Student: Which surface does this antibody Fv cover on its target, a CAP domain-containing protein from Cytophagales?

Target: MKKNIIVLLLTVTVFSCDKNDDPQPSTVEDEVLSLINDHRRSLGLANLELNTVIMEEARAHSCQMAEGSVPFGHQGFGDRVKRINEKIDGGASAENVANGYPTPQSVVAGWLNSSGHKKNIEGNYNLTGIGICKKENGTLYYTQIFIKK

Starting design: VH: DVQLQESGPSLVKPSQTLSLTCSVTGDSVTSGEWSWIRKFPGNRLEYMGYVGDSGNTYYNPSLKSRISITRDTSKNQYYLDLNSVTTEDTATYYCANDGLEYWGQGTLVTVSA VL: DIVLTQSPATLSVTPGNSVSLSCRASQSIKYFLHWYQQKSHESPRLLIKAVLVRASGIPSRFSGSGSGTDFTLSINSVETEDFGMYFCQQSRTKPYTFGGGTKLEIK

Here is the predicted structure of the unmutated complex.
Amino acid sequence: MKKNIIVLLLTVTVFSCDKNDDPQPSTVEDEVLSLINDHRRSLGLANLELNTVIMEEARAHSCQMAEGSVPFGHQGFGDRVKRINEKIDGGASAENVANGYPTPQSVVAGWLNSSGHKKNIEGNYNLTGIGICKKENGTLYYTQIFIKK
Amino acid sequence: DVQLQESGPSLVKPSQTLSLTCSVTGDSVTSGEWSWIRKFPGNRLEYMGYVGDSGNTYYNPSLKSRISITRDTSKNQYYLDLNSVTTEDTATYYCANDGLEYWGQGTLVTVSA
Amino acid sequence: DIVLTQSPATLSVTPGNSVSLSCRASQSIKYFLHWYQQKSHESPRLLIKAVLVRASGIPSRFSGSGSGTDFTLSINSVETEDFGMYFCQQSRTKPYTFGGGTKLEIK
């Protein structure tokens, strides 16, 4: 009698746990964000917050570039922002891409050595997502999207 | 894709102003940081400064009172002016794009009486 | 200013052999270290950016390593086209500075 009632309650509790199906950042994606935020803090800027909707769009773009279905660059950025804003209702946006950097430290140094990418990293944004995808030959593709909400 | 080409005089007299032009194709001088670098006899390279996308400038403190870097966005060119030159300013002058990825061919400027 | 010290000043090598060129910074520059090649009568050519990343069109025999203050450019199986000057450059702190160069020459 008690077991049957407890089993029903556990089923309801398990249903609540399914809301944690949102994708999680990889260790490398977390490390890139940490390095970006270290740089922002060194300038007295607020940390960027990870947003999983943004991260999923960044990942999709990185994978499309890695598989060759879109060229390396920003093609489709307007559509990515539109899809993000359907869920976040954000304002200003920016995007950084890179390929061929084997480590988080190297990609962040590469972006900060580019005035345009550095401007985005130092910009007035509060939400971000980073997505990394590996090409068949091992080359890493990176996308970071910035949103002001 | 980005190409840079320096032009200007190859001989300048002491106390005069050295003026060089960098012509850019394949990118716009309205975007990024556009630099001047020089190479002295004996292979010493010196970063001189840049003009940026808002017209903002950076100058090496060693040159700050003598150097000016400007741009003309309608011609897609940027310029170096180095005032009050001496024989120690004899060098090959290079222009380079954002991140110093692409350099011009270089132009030798000799400062001699 | 950050001083970059390159060694050796001259390196003589027979084509087919491998070499390593050293660049040491006077203080930490993390990964903000880049390598250039300059052949006679040519402009500098970017080889390696951010310590580790070959620039577009650079052969895989070129590689970089290091971090902080000690950096190495490695060339596996040197080819005759590789002879010339090699410079390191830091972009961590303005003014940006260059090393004094290593001349790679045929033995």

Tutor: It covers a loop at G100–T103 and the mostly helical stretch from Q105 to K119. H: and L: mark the binder's heavy and light chains, each numbered sequentially; target residues have no prefix. All structures and outcomes here are computed, not measured.

Student: What happens with H:S54E, H:D98E, L:Y31F and L:S91N together?

Tutor: H:D98, in CDR-H3, hydrogen-bonds to the side chain and backbone of S115. L:Y31 rests against Q105, L:S91 hydrogen-bonds to N113, and H:S54 has no stable contact. The variant is predicted to impair binding severely. No reliable binding arrangement emerges, and no single substitution can be blamed.

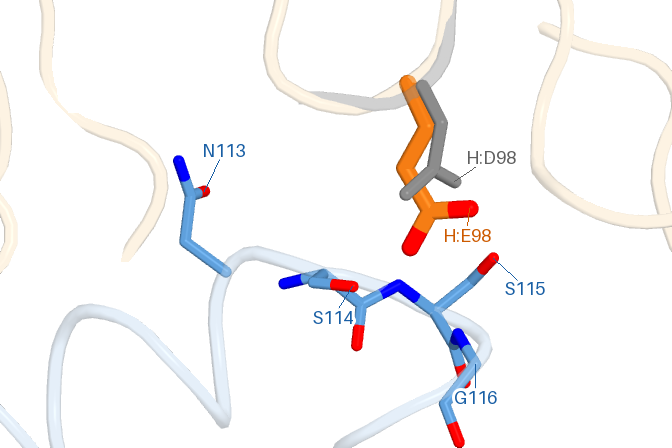
H:D98E overlaid on the earlier pose near N113–G116, with the old side chain gray, the new one orange and target residues blue. In every panel, a dashed line is a polar contact in that particular model; some don't hold up in repeat predictions, and the text doesn't count them.

Student: And L:L52E with L:T93G?

Tutor: L:L52, in CDR-L2, lies against P102; L:T93 has no lasting contact. The modelled interaction gets stronger, making this the working design. L:E52 keeps P102, reaches S106 and hydrogen-bonds to T103, while L:G93 makes no steady contact and L:H34 loses N113. Glutamate plausibly suits this partly polar patch, though the substitutions come as a pair.

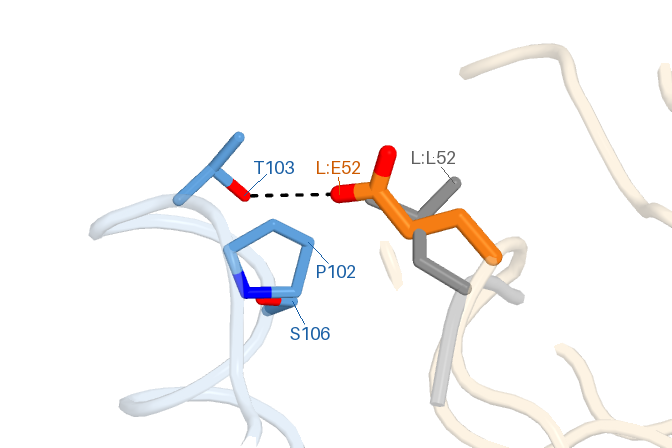
L:L52E beside P102, T103 and S106.

Student: What does L:F32I do?

Tutor: L:F32, in CDR-L1, sits on hydrophobic A109 and L112. The modelled interface improves, and the substitution is kept. Isoleucine covers the same residues, L:H34 regains its packing and hydrogen bond with N113, and the H:G99 backbone bonds to N113 too. L:K94 also no longer lies near the like-charged K118. The smaller side chain may let the chains settle better.

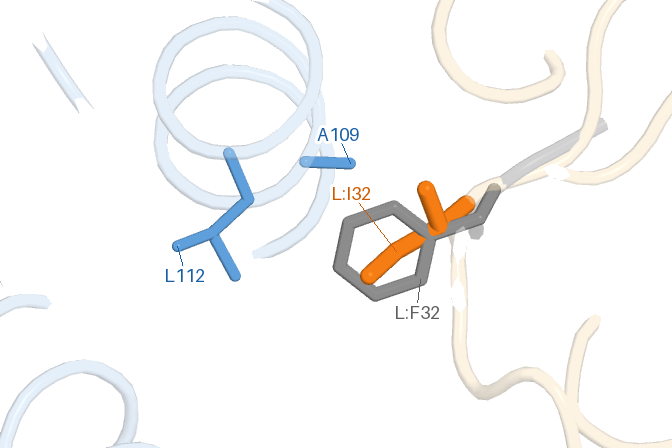
L:F32I beside A109 and L112.

Student: How about L:K30R, L:Y31W, L:E52V and L:S91G?

Tutor: L:K30 grazes D38, L:Y31 now meets Q105 and S106, and L:E52 and L:S91 bond to T103 and N113. The modelled interaction gets much weaker, with no dependable pose. Valine and glycine cannot make those side-chain hydrogen bonds, which may contribute.

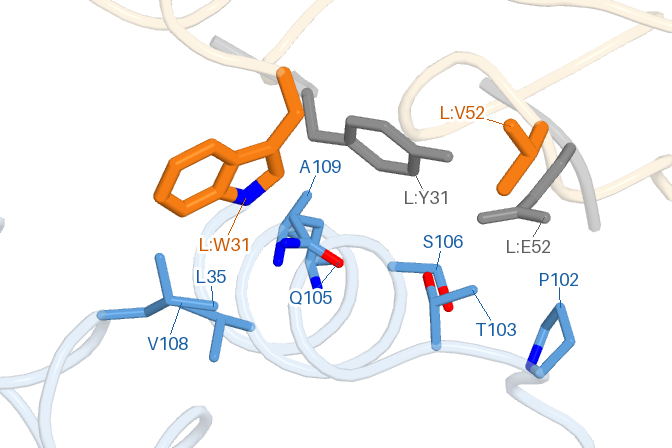
L:Y31W and L:E52V near P102, T103, Q105, S106 and A109.

Student: What if L:E52L alone restores the leucine?

Tutor: The glutamate touches P102, T103 and S106. Replacing it is predicted to impair binding greatly. Leucine retains only P102, and L:Y31 loses S106. This isolates position 52 and suggests that its polar reach matters.

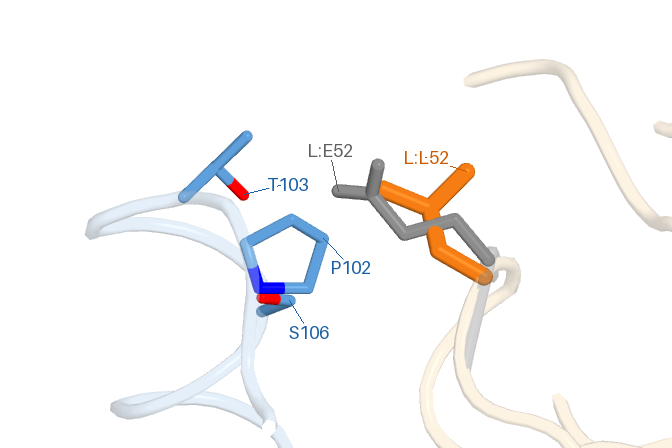
L:E52L beside P102, T103 and S106.

Student: And H:D98L?

Tutor: The aspartate both packs against S115 and bonds to it. The modelled interface deteriorates sharply, leaving no trustworthy arrangement. Leucine is similar in size but has no oxygens to accept those hydrogen bonds, a likely cause.

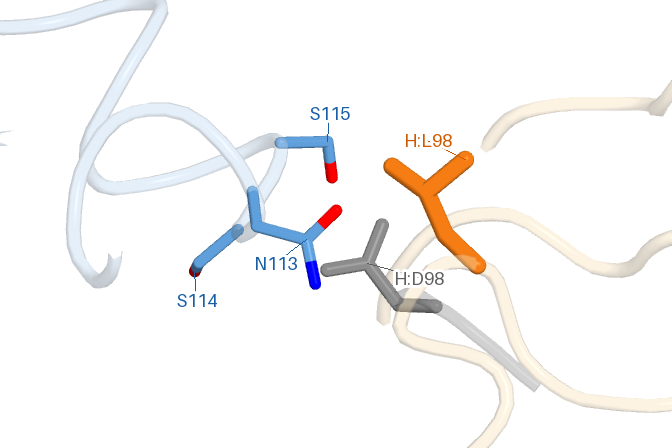
H:D98L overlaid on the earlier pose near N113–S115.

Student: What about H:D98E by itself?

Tutor: It replaces the same S115 partner while preserving the charge. The modelled interaction gets far weaker, and the pose is uncertain. Charge alone seems insufficient; the extra methylene may make the carboxylate harder to position.

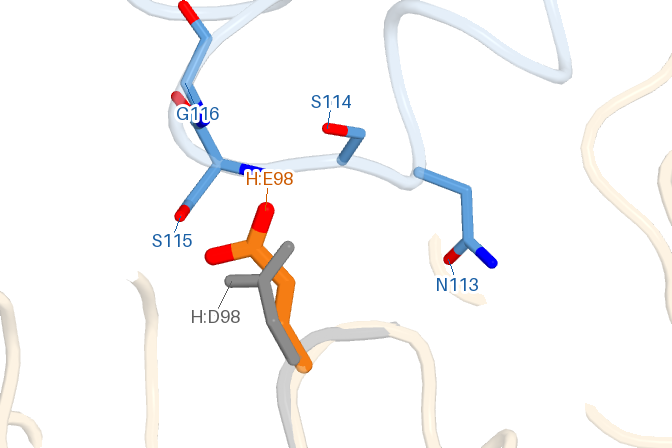
H:D98E overlaid on the earlier pose near N113–G116.

Student: How do H:D98G, L:A50I, L:E52D and L:S91F fare?

Tutor: L:A50 nestles against S106 and A109; the others bond to S115, T103 and N113, respectively. Together they are predicted to impair binding heavily. Without a reliable pose, lost hydrogen bonds and crowding are only candidate explanations.

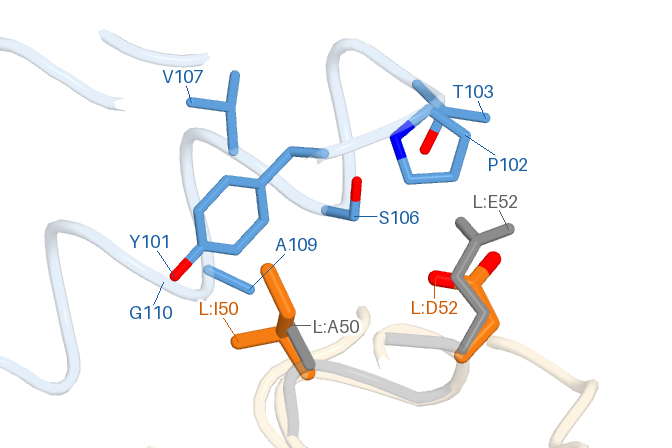
L:A50I and L:E52D overlaid on the earlier pose near Y101–T103, S106 and A109.

Student: And H:G32T, L:K49W, L:A50T and L:S91L?

Tutor: H:G32 brushes S115, framework residue L:K49 leans on Y101, L:A50 meets S106 and A109, and L:S91 bonds to N113. The modelled interface deteriorates badly, with no settled placement. Every side chain grows, so there may be too little room.

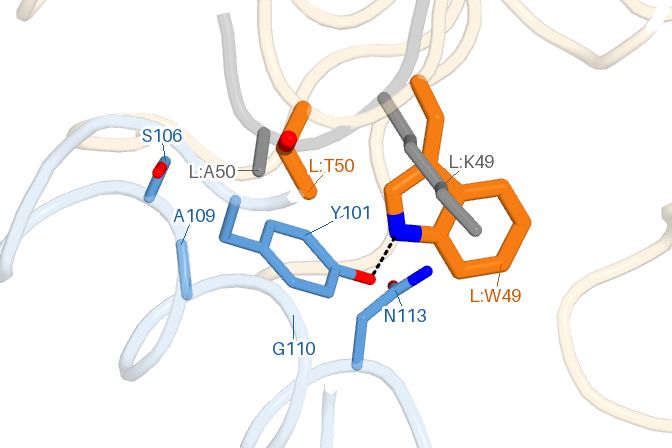
L:A50T and L:K49W near Y101, S106, A109, G110 and N113.

Student: What does L:S91I do alone?

Tutor: This CDR-L3 serine offers its hydroxyl to N113. The modelled interaction gets much weaker, and no credible pose remains. Isoleucine removes the hydroxyl and adds branched bulk; either could be responsible.

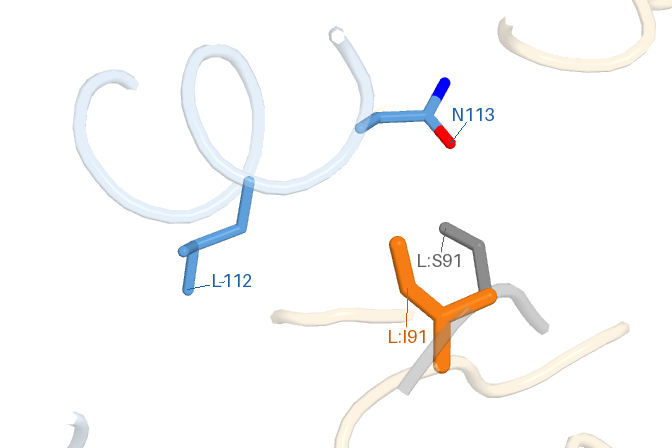
L:S91I near L112 and N113.

Student: How about H:E33D, H:D53S, H:D98S and H:G99A?

Tutor: H:E33 and H:D98 contact S115, H:D53 forms a salt bridge with K119, and the H:G99 backbone bonds to N113. The variant is predicted to impair binding severely. Its placement is unresolved, perhaps because it removes two negative charges and disturbs several polar contacts at once.

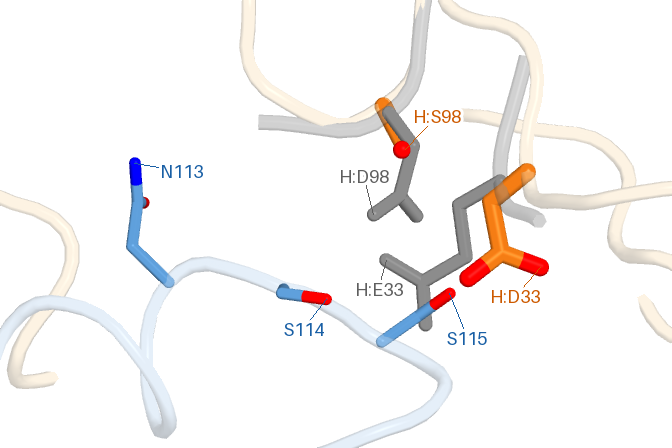
H:D98S and H:E33D overlaid on the earlier pose near N113–S115.

Student: And H:G32K, L:Y31N, L:I32L and L:V53N?

Tutor: H:G32 skims S115, L:Y31 covers Q105 and S106, L:I32 covers A109 and L112, and L:V53 touches Y101. The modelled interface deteriorates greatly, without a convincing pose. The two asparagines may give up useful packing, but neither is tested alone.

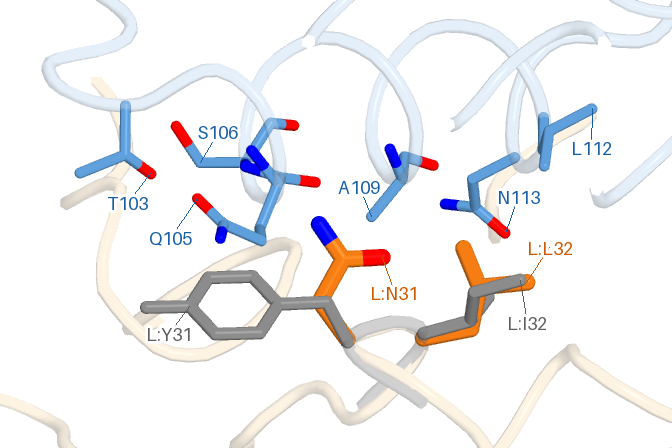
L:Y31N and L:I32L overlaid on the earlier pose near Q105, S106, A109 and L112.

Student: What about H:T57P with H:D98E, L:Y31F and L:S91N?

Tutor: H:T57 has no stable contact; the others engage S115, the Q105–S106 pair and N113. The modelled interaction gets far weaker, with no reliable arrangement. H:D98E could account for that, given its effect alone.

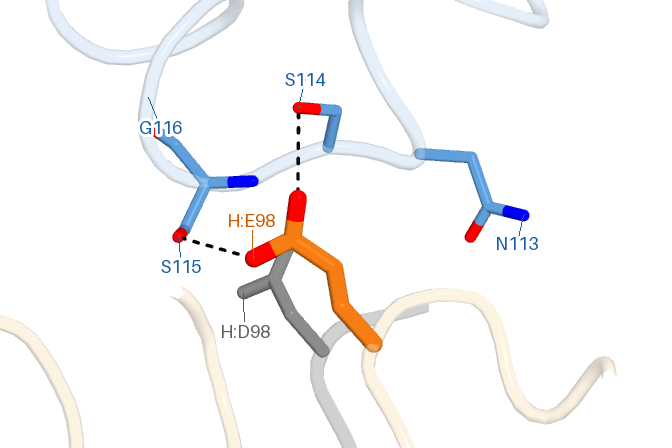
H:D98E near N113–G116.

Student: And H:S54E, H:T57P, H:L100F and L:K30T?

Tutor: The three heavy-chain residues make no steady target contact, and L:K30 only grazes D38. This variant is predicted to improve binding and becomes the working design. None of the new residues holds a contact, and the H:G99 bond to N113 disappears, so the contacts don't explain the gain.

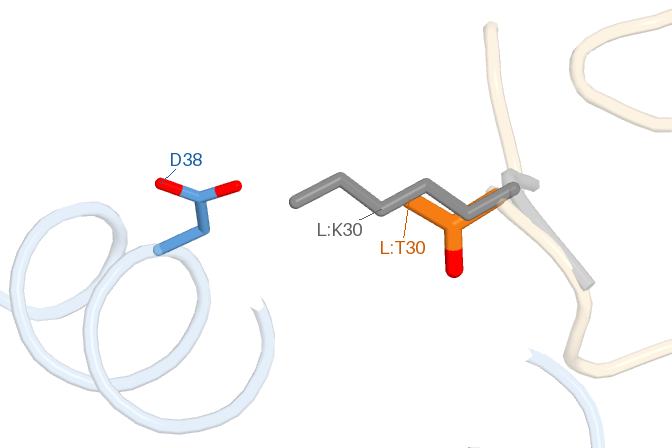
L:K30T near D38.

Student: What do H:D98E and L:Y31F do in this setting?

Tutor: H:D98 still bonds to S115, and L:Y31 lies on Q105 and S106. The modelled interface deteriorates, so neither is kept. Here glutamate preserves both S115 bonds and also touches S114, while phenylalanine keeps tyrosine's contacts. L:E52 gains a bond to S106, but H:D53 loses its salt bridge with K119. The longer side chain may fit only by shifting its surroundings, though L:Y31F could contribute.

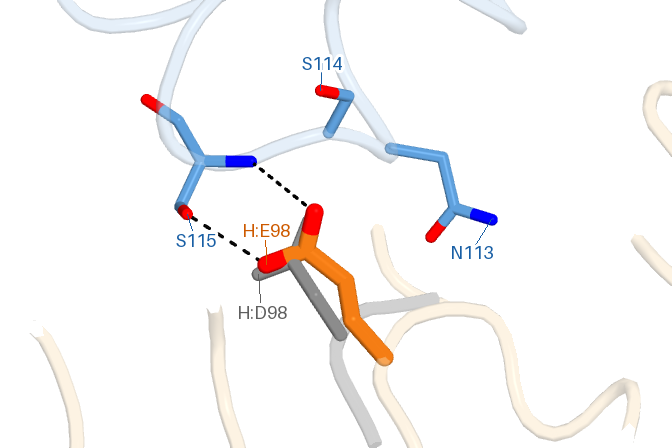
H:D98E beside N113–S115.

Student: And H:D98E and L:Y31F together with L:S91N and L:P95T?

Tutor: Besides those contacts with S115, Q105 and S106, this involves L:S91's bond to N113; L:P95 has no lasting contact. The modelled interaction gets much weaker, and no dependable pose is found. The two added substitutions apparently deepen the loss, through the N113 contact, the shape of CDR-L3, or both.

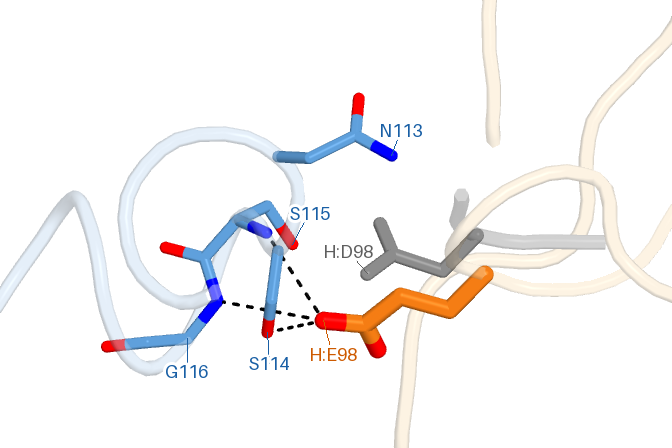
H:D98E near N113–G116.

Student: What about H:D98P?

Tutor: Again the old residue is the aspartate holding S115. The substitution is predicted to impair binding drastically, leaving the pose undetermined. Proline lacks the carboxylate and constrains the backbone, and both probably hurt.

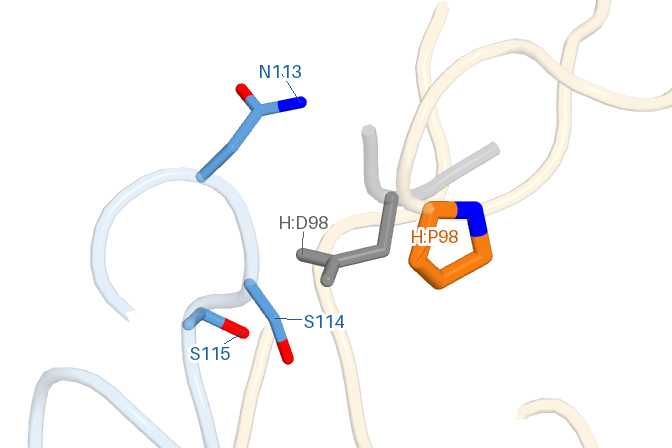
H:D98P near N113–S115.

Student: Which design comes out best overall?

Tutor: The working design carrying H:S54E, H:T57P, H:L100F, L:K30T, L:F32I, L:L52E and L:T93G. Its modelled interaction is far stronger than the starting design's, and its interface is predicted with confidence.

Final design: VH: DVQLQESGPSLVKPSQTLSLTCSVTGDSVTSGEWSWIRKFPGNRLEYMGYVGDEGNPYYNPSLKSRISITRDTSKNQYYLDLNSVTTEDTATYYCANDGFEYWGQGTLVTVSA VL: DIVLTQSPATLSVTPGNSVSLSCRASQSITYILHWYQQKSHESPRLLIKAVEVRASGIPSRFSGSGSGTDFTLSINSVETEDFGMYFCQQSRGKPYTFGGGTKLEIK

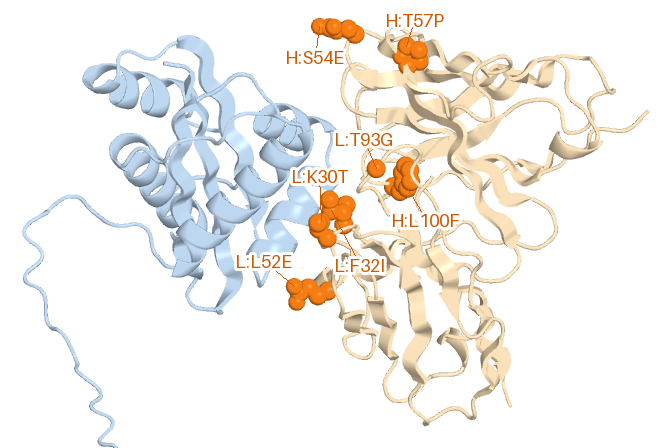
The whole final complex, with the target pale blue, the binder pale orange and side chains that differ from the start as orange spheres.

Student: So what does this target want from a binder?

Tutor: The predictions favor well-fitted polar side chains at three sites: aspartate at H:98 for S115, a small hydroxyl at L:91 for N113, and glutamate at L:52 for T103, with packing on P102 and S106. On hydrophobic A109 and L112, they prefer isoleucine to phenylalanine at L:32.

Around these, the best design keeps H:D53 paired with K119, L:H34 bonded to N113, H:E33 against S115, L:Y31 over Q105 and S106, small L:A50 against the helix, and L:V53 on Y101. Their individual importance is less certain, since none is varied alone.

The predictions argue against hydrophobic replacements at the three polar sites, against lengthening H:D98 even with its charge intact, and, more tentatively, against adding bulk at L:A50.